Our target is shikimate kinase from Planctomycetota: MHLILIGLRGSGKTTAGRAAADLLSRPFIDLDDVTQAVCGMTAKTCFETAGETAWRAAESTALERTLASTAPSVIALGGGTPTAPGATERLETERDAGRARIILLRAPTNDLVARIADDSGRPALTALDPLDEMTAMEKARGPMLARLATATIDTSDRSIEQVAEAVVGQLASD

We start from this 76-residue minibinder: QEDPFIRFMAFYSANKDAKDDEEKFKEALTKFLNGDEELAQELFDVFKKDRVDGNMVLNIYKHFNEIEELLKKKQQ

Structure prediction before any mutation:
């Protein structure tokens, strides 16, 4: 059974996912790495030169190829991956079949903005200031992420190790 | 049975922090290949093939078919 981490940008999916995979002695897959290999460029370059639609198409390919793997893994999705063509349907299929647990990492909008302020690789999705951009993202994506999730972990005031332990704990839920 | 591309991308996701330390990354790659130092060197040379760019992700992309063929040799 895969552990799939979802959440908005800055929620710590990659860092906590890698730590959780280490605790489990399981493969860790950052889907953005797979997507970048599929499209042949960084996320930033793809958004700037080919646009969001091209990135989302590459995400759909990366997601399908990754989920076809049978080795139980910890998989961190990009913040927009669930919006990629067919992604919500495929994620629901894996969840409902018991092949994956989908874990939403959540934090207050201000915390997310502060965390991504140090990320020079962030693509510019709108002309809004960072707080307004994150607020719009949360409004647009939050309900869909909540419906996908098997469980939600609040990352406020938790270390990476504490979040990773909570992620690992989701394998024992049920 | 496993997708060699996905197996390799899992290795990359777990070890990409070592990419600027060539010895550490090559050591991890050798371990990933069950001690096959020769294959590890061949794959590492593909990653650095266009080292003027300096971006290991872009080199993986440019040479993906070559990487996949080398990984398939290990499965035989």
């Amino acid at each position: 059974m895969h552990l799939i981490l979802i959440g908005l940008r800055g929620s710590g999916k990659t860092t906590a996912g890698r730590a959780a995979a280490d605790l489990l002695s399981r493969p860790f897959i950052d889907l953005d790495d797979v997507t970048q290999a599929v499209c042949g460029m960084t996320a930033k370059t793809c958004f700037e030169t080919a646009g969001e639609t091209a990135w989302r198409a590459a995400e759909s390919t990366a997601l399908e190829r990754t989920l076809a793997s049978t080795a139980p893994s910890v998989i961190a999705l990009g913040g927009g991956t669930p919006t990629a063509p067919g992604a919500t349907e495929r994620l629901e299929t894996e969840r409902d079949a018991g092949r994956a647990r989908i874990i939403l990492l959540r934090a207050p909008t201000n915390d997310l903005v502060a965390r991504i302020a140090d990320d020079s690789g962030r693509p510019a999705l709108t002309a809004l200031d960072p707080l307004d951009e994150m607020t719009a993202m949360e409004k647009a994506r939050g309900p869909m992420l909540a419906r996908l999730a098997t469980a939600t972990i609040d990352t406020s005031d938790r270390s990476i190790e504490q979040v990773a332990e909570a992620v690992v704990g989701q394998l024992a839920s049920d | 049975q496993e997708d060699p591309f996905i197996r390799f991308m899992a290795f990359y996701s777990a070890n990409k922090d070592a990419k600027d330390d060539e010895e550490k990354f090559k050591e991890a790659l050798t371990k990933f290949l069950n001690g096959d130092e020769e294959l590890a060197q061949e794959l590492f040379d593909v990653f650095k093939k266009d080292r003027v760019d300096g971006n290991m992700v872009l080199n993986i992309y440019k040479h993906f078919n070559e990487i996949e063929e080398l990984l398939k040799k290990k499965q035989q």

The site combines a nonpolar stretch of the target, including I29, V34, A37 and V38, with the charged residues R18, D30, D33 and R65. The binder lays its first helix across it, presenting F5, I6, M9, A10, Y12 and S13. Binder D3 and E68 form salt bridges with target R65, binder K16 with target D30 and D33, and binder D17 with target R18. All structures and outcomes here are computed, and none has been tested by experiment. Each variant edits the best binder so far, which we call the parent.

We begin with A10P/F64T, which is predicted to destabilize the complex severely. Binder A10 rests against target I29, while F64, in helix 4, has no lasting contact. The variant cannot be placed reliably on the target. Proline lacks a backbone NH and may disrupt helix 1, though F64T could contribute.

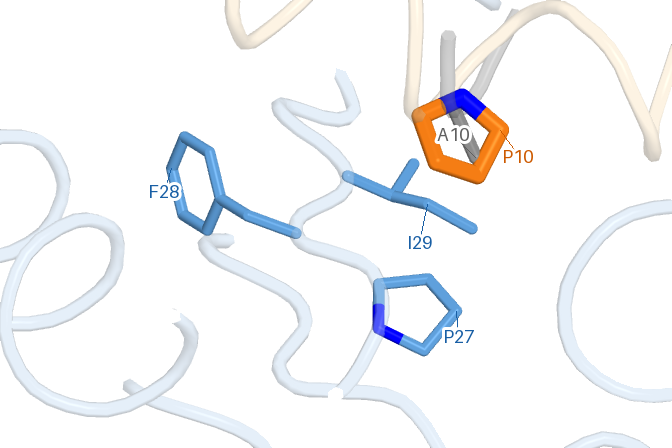
A10P near target P27, F28 and I29, with the old side chain gray, the new one orange and target residues blue. The close-ups each come from a single predicted structure, whose polar contacts are dashed; some don't hold up in repeat predictions, and the text doesn't count them.

E2V/I6A is expected to reduce affinity. Loop position 2 grazes target A71 either way. Binder I6, however, lies against target R65 and T66, whereas alanine only brushes S69, and binder D3 also stops nestling against R65. The shorter side chain probably leaves this patch underfilled.

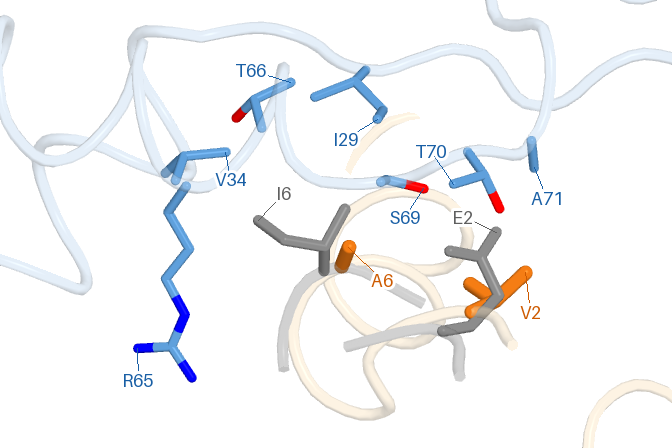
I6A and E2V with target R65, T66, S69 and A71.

For I6Q/S13Y, the predicted effect is strongly negative, and no dependable binding pose emerges. In the parent, S13 sits close to target F28, I29 and D30, and hydrogen-bonds to the D30 backbone and to D33. Tyrosine may be too large there, while glutamine makes position 6 polar.

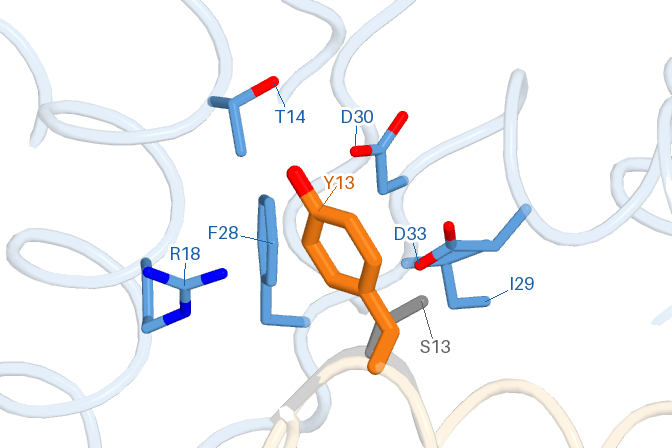
S13Y laid onto the parent's pose, among target F28, I29, D30 and D33.

S13T/F64N leaves predicted binding about the same. Threonine keeps the hydrogen bond to target D33 and the F28 contact, but gives up I29 and D30; binder N64 skims target R65. Elsewhere, binder F5 and A10 lose contacts while I6 and D3 gain some, so the changes may cancel. We keep the starting design.

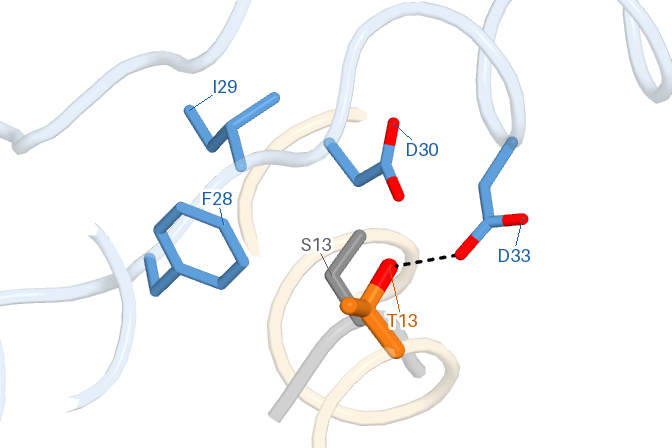
S13T beside target F28, I29, D30 and D33.

With I6E/Y61E, we see a large predicted loss. The parent's I6 meets target R65 and T66, and its Y61, in helix 4, meets target G40. The variant's position is too uncertain to read contacts from. Even with an arginine nearby, two carboxylates may be poor substitutes for that nonpolar surface.

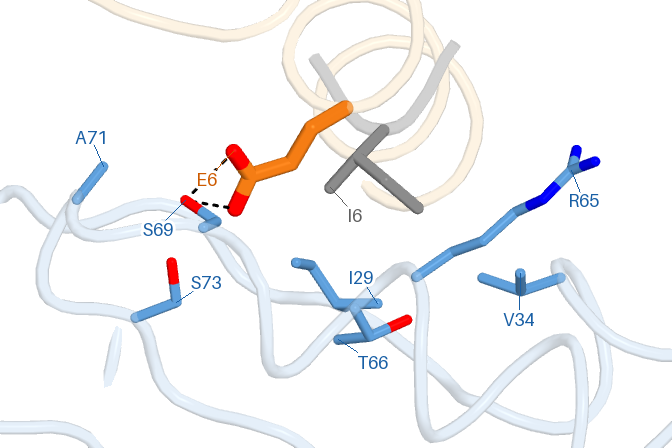
I6E with target I29, V34, R65 and T66.

F5Y/K16L is predicted to weaken binding greatly, again without a trustworthy pose. Binder F5 lies among target V34, A37, V38 and R65, where an added hydroxyl could be costly to bury. Leucine at loop position 16 cannot form lysine's salt bridges to target D30 and D33. Either edit could be responsible.

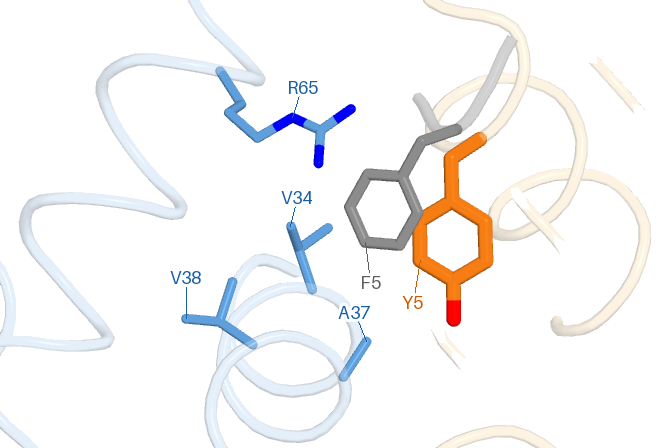
F5Y among target V34, A37, V38 and R65.

A10W/F64E makes little difference to predicted affinity. Tryptophan extends position 10's reach from target I29 to P27 and A71, and binder E64 forms a salt bridge with target R65. Binder L58 settles against target G40, while D3 loses some contact with R65. The added contacts bring no net benefit, and the parent stays.

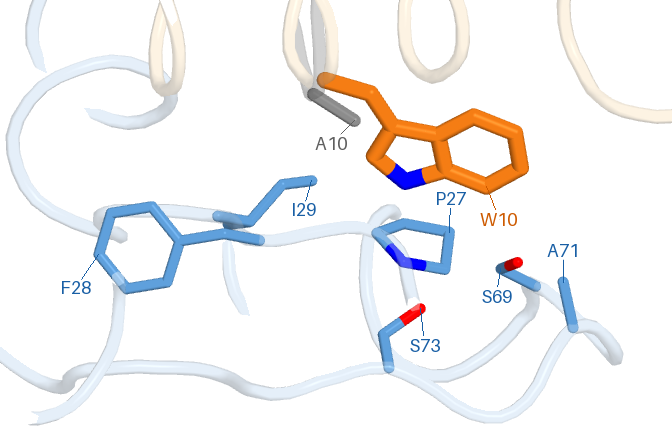
A10W near target P27, I29 and A71.

L43Q/L58A is predicted to stabilize the complex. Position 43, in helix 3, stays off the target. In helix 4, L58 grazes target G40 and M41, and alanine grazes only G40. Binder A14 gains a backbone hydrogen bond to target R18, V57 meets target Q36, and K16 no longer crowds the like-charged R18, although A10 and Y61 loosen from target I29 and G40, respectively. A smaller residue 58 may let the binder reseat, but the edits are not separated. This becomes the parent.

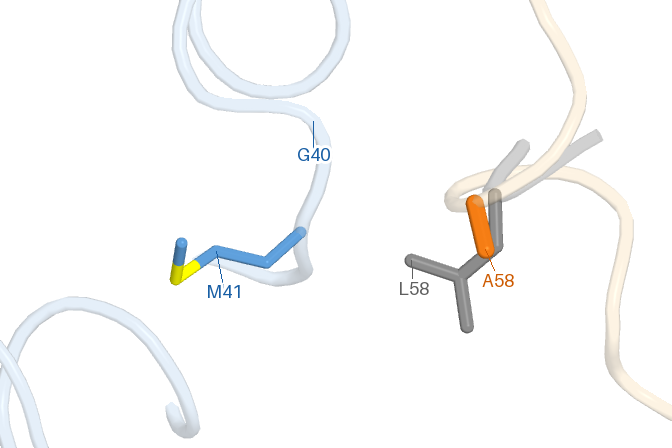
L58A beside target G40 and M41.

M9F/A14I is expected to reduce affinity sharply. Phenylalanine touches the same target residues as methionine: D33, V34 and A37. Isoleucine at 14 loses the backbone hydrogen bond to target R18 and just brushes F28. That loss may matter, as may fitting a rigid ring at 9.

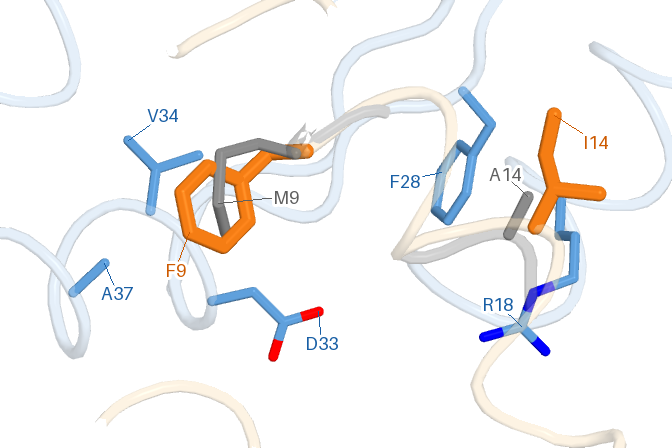
M9F and A14I with target R18, F28, D33, V34 and A37.

The predicted effect of F5Y/Y12R is heavily negative, with no reliable placement. Binder F5 here contacts target V34, A37 and R65, and Y12 leans on target D33. Arginine might seem a natural partner for that aspartate, but any benefit fails to offset the lost ring or the new hydroxyl at 5.

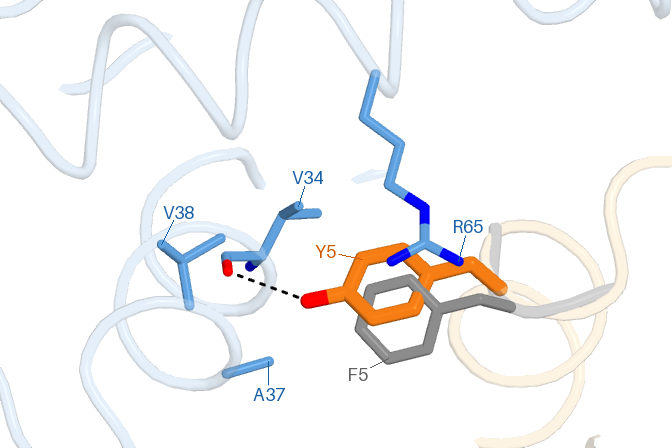
F5Y against target V34, A37, V38 and R65.

K16L/Y61A brings a large predicted loss. In this parent, K16 only skims target R18, and leucine makes no consistent contact. Y61 now covers target A37 and V38, whereas alanine just reaches A37. Binder A14's hydrogen bond to target R18 also disappears. Lost coverage at 61 and lost charge at 16 are both plausible causes.

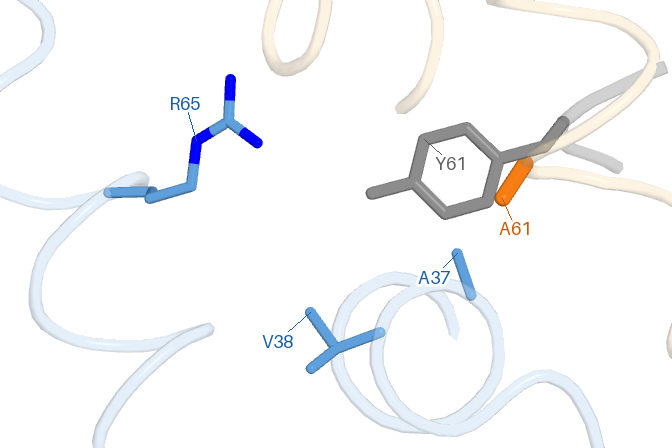
Y61A near target A37, V38 and R65.

A10M/D17E is predicted to destabilize the complex substantially. Methionine turns alanine's light touch on target P27, F28 and I29 into firmer contact with P27 and I29. Binder loop position 17 has no persistent contact before or after. These contacts do not explain the result, and the earlier tryptophan argues against bulk alone.

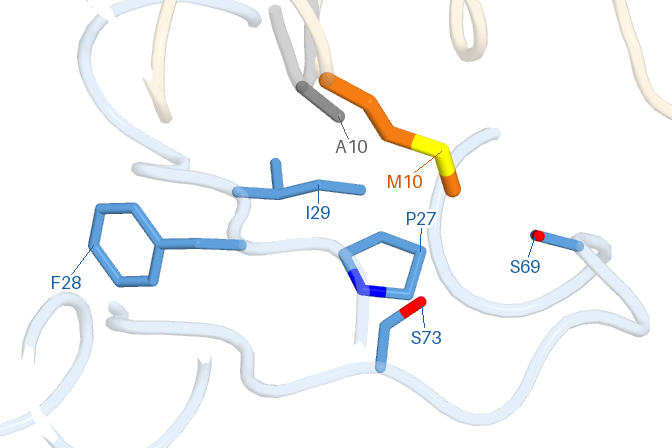
A10M beside target P27, F28 and I29.

F5R/I6V is predicted to weaken binding drastically, leaving the pose unresolved. Arginine replaces the binder's ring with a positive charge beside nonpolar target V34 and A37 and positive R65. Valine shortens the side chain that meets target R65 and T66. The charge seems the harsher change, though that is an inference.

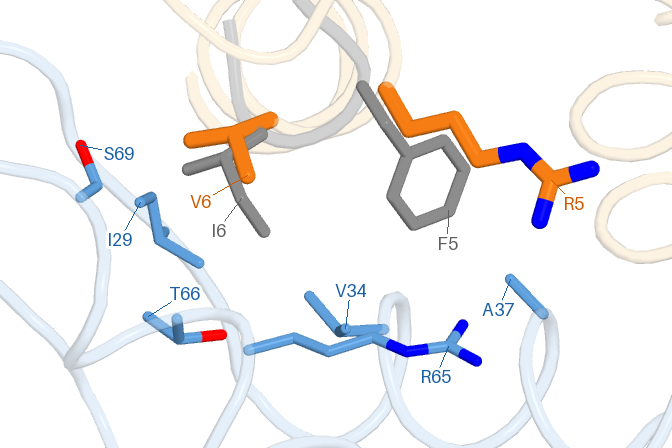
I6V and F5R with target V34, A37, R65 and T66.

For F5Y/K16R, the predicted loss is again large. Tyrosine keeps target R65 but loses V34 and A37. Binder R16 forms salt bridges with target D30 and D33, while also approaching the like-charged R18. Every variant carrying F5Y has fared badly, which suggests the hydroxyl is unwelcome, although it never appears alone.

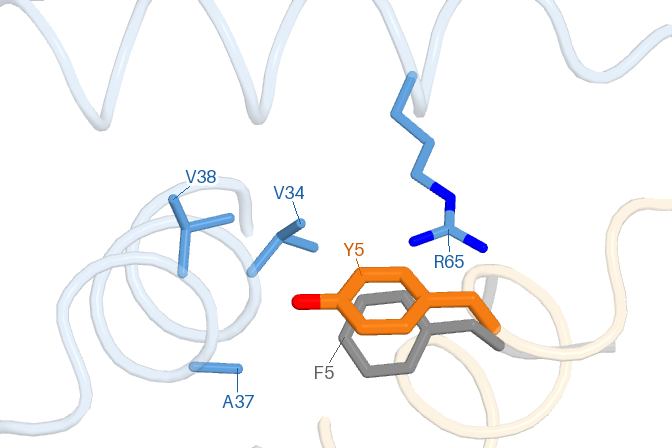
F5Y with target V34, A37, V38 and R65.

E2N/A58V is expected to reduce affinity markedly. Binder position 2 trades glancing contacts with target S69 and A71 for one with T70, and sheds a negative charge. Valine at 58 presses against target Q36, G40 and M41, where alanine only grazes G40. Its extra bulk may keep helix 4 from seating well.

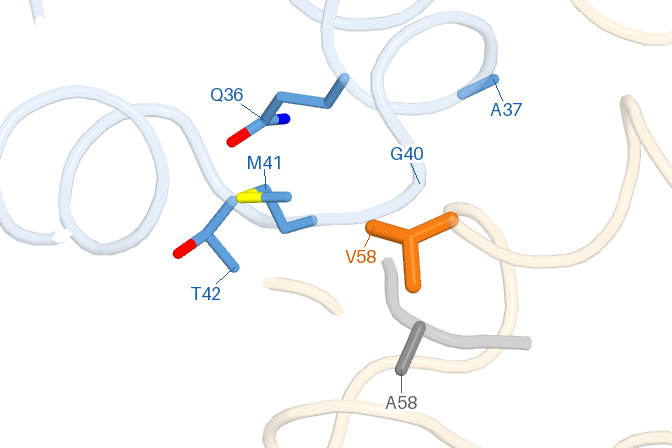
A58V beside target Q36, G40 and M41.

I6P/Y12F has a strongly negative predicted effect, and its placement is uncertain. Proline replaces the binder's isoleucine against target R65 and T66 and may distort helix 1. Phenylalanine removes only a hydroxyl from the ring beside target D33, so proline is the likelier cause.

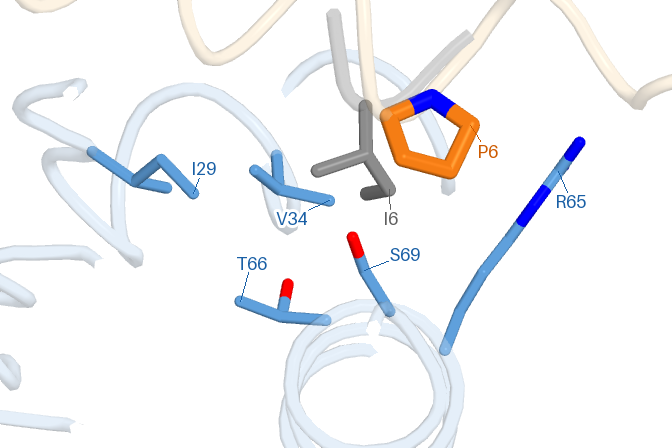
I6P laid onto the parent's pose, near target I29, V34, R65 and T66.

K19I/Y61K is predicted to strengthen binding greatly. Binder loop position 19 stays clear of the target throughout, and lysine at 61 only skims target A37 and V38, which tyrosine covers. The contacts do not explain the gain. They do show that a ring at 61 is dispensable in this combination, so lost coverage alone is a doubtful explanation for the earlier Y61A variant. We take this as the parent.

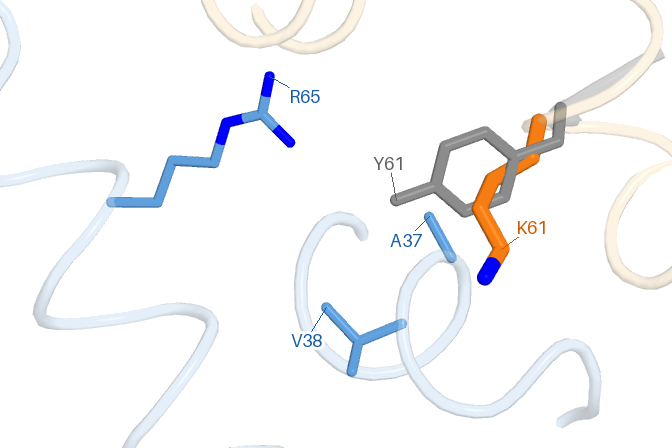
Y61K near target A37, V38 and R65.

With M9L/Y12F, predicted affinity is essentially unchanged. Leucine keeps methionine's contacts with target D33, V34 and A37, and phenylalanine still leans on D33, suggesting the hydroxyl at 12 is optional. Binder F5, K16 and I60 gain contacts with target V38, D30 and D33, respectively, while binder V57 loses target Q36, M41 and T42. The parent stays.

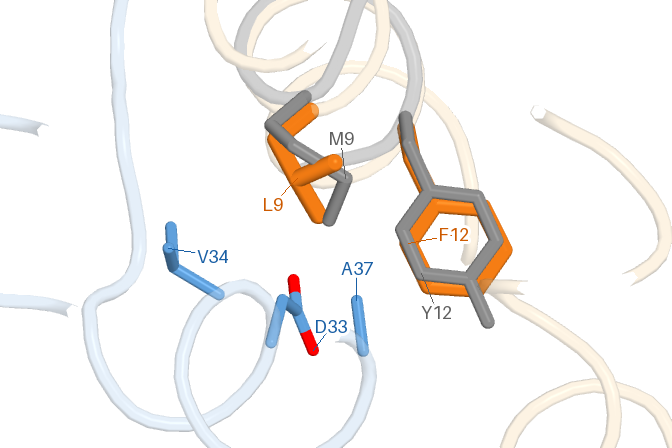
M9L and Y12F against target D33, V34 and A37.

The best design therefore carries K19I/L43Q/L58A/Y61K, with a confidently modelled interface and a large predicted gain over the start: QEDPFIRFMAFYSANKDAIDDEEKFKEALTKFLNGDEELAQEQFDVFKKDRVDGNMVANIKKHFNEIEELLKKKQQ

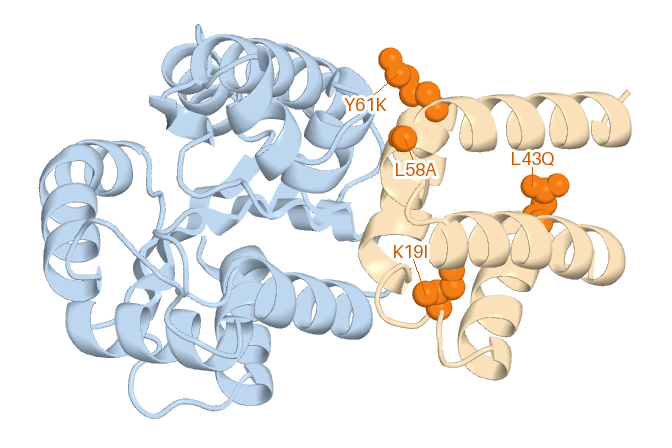
The whole final complex, with the target pale blue, the binder pale orange and side chains that differ from the start as orange spheres.

So what does this target want? Remembering that the edits come in pairs, the predictions favor an intact first helix with nonpolar side chains at its center: phenylalanine at 5 against target A37 and R65, isoleucine at 6 against R65 and T66, and methionine or leucine at 9 against D33, V34 and A37. An aromatic ring at binder position 12 and a small hydroxyl-bearing residue at 13 suit target D33. Alanine serves at 10 and 14, the latter hydrogen-bonding through its backbone to target R18.

Around that center, the favored design pairs binder D3 with target R65, binder K16 with target D33, and binder D17 with target R18. In helix 4, V57 covers target Q36, M41 and T42, and I60 meets target A37. Alanine at 58 and lysine at 61 are favored alongside Q43 and I19, though their individual shares are unknown.

The predictions argue against proline in helix 1, polar or charged replacements at 5 and 6, a shortened side chain at 6, and added bulk at 13, 14 or 58. Extra contact alone is a poor guide here: both predicted gains come with less direct contact from the edited side chains.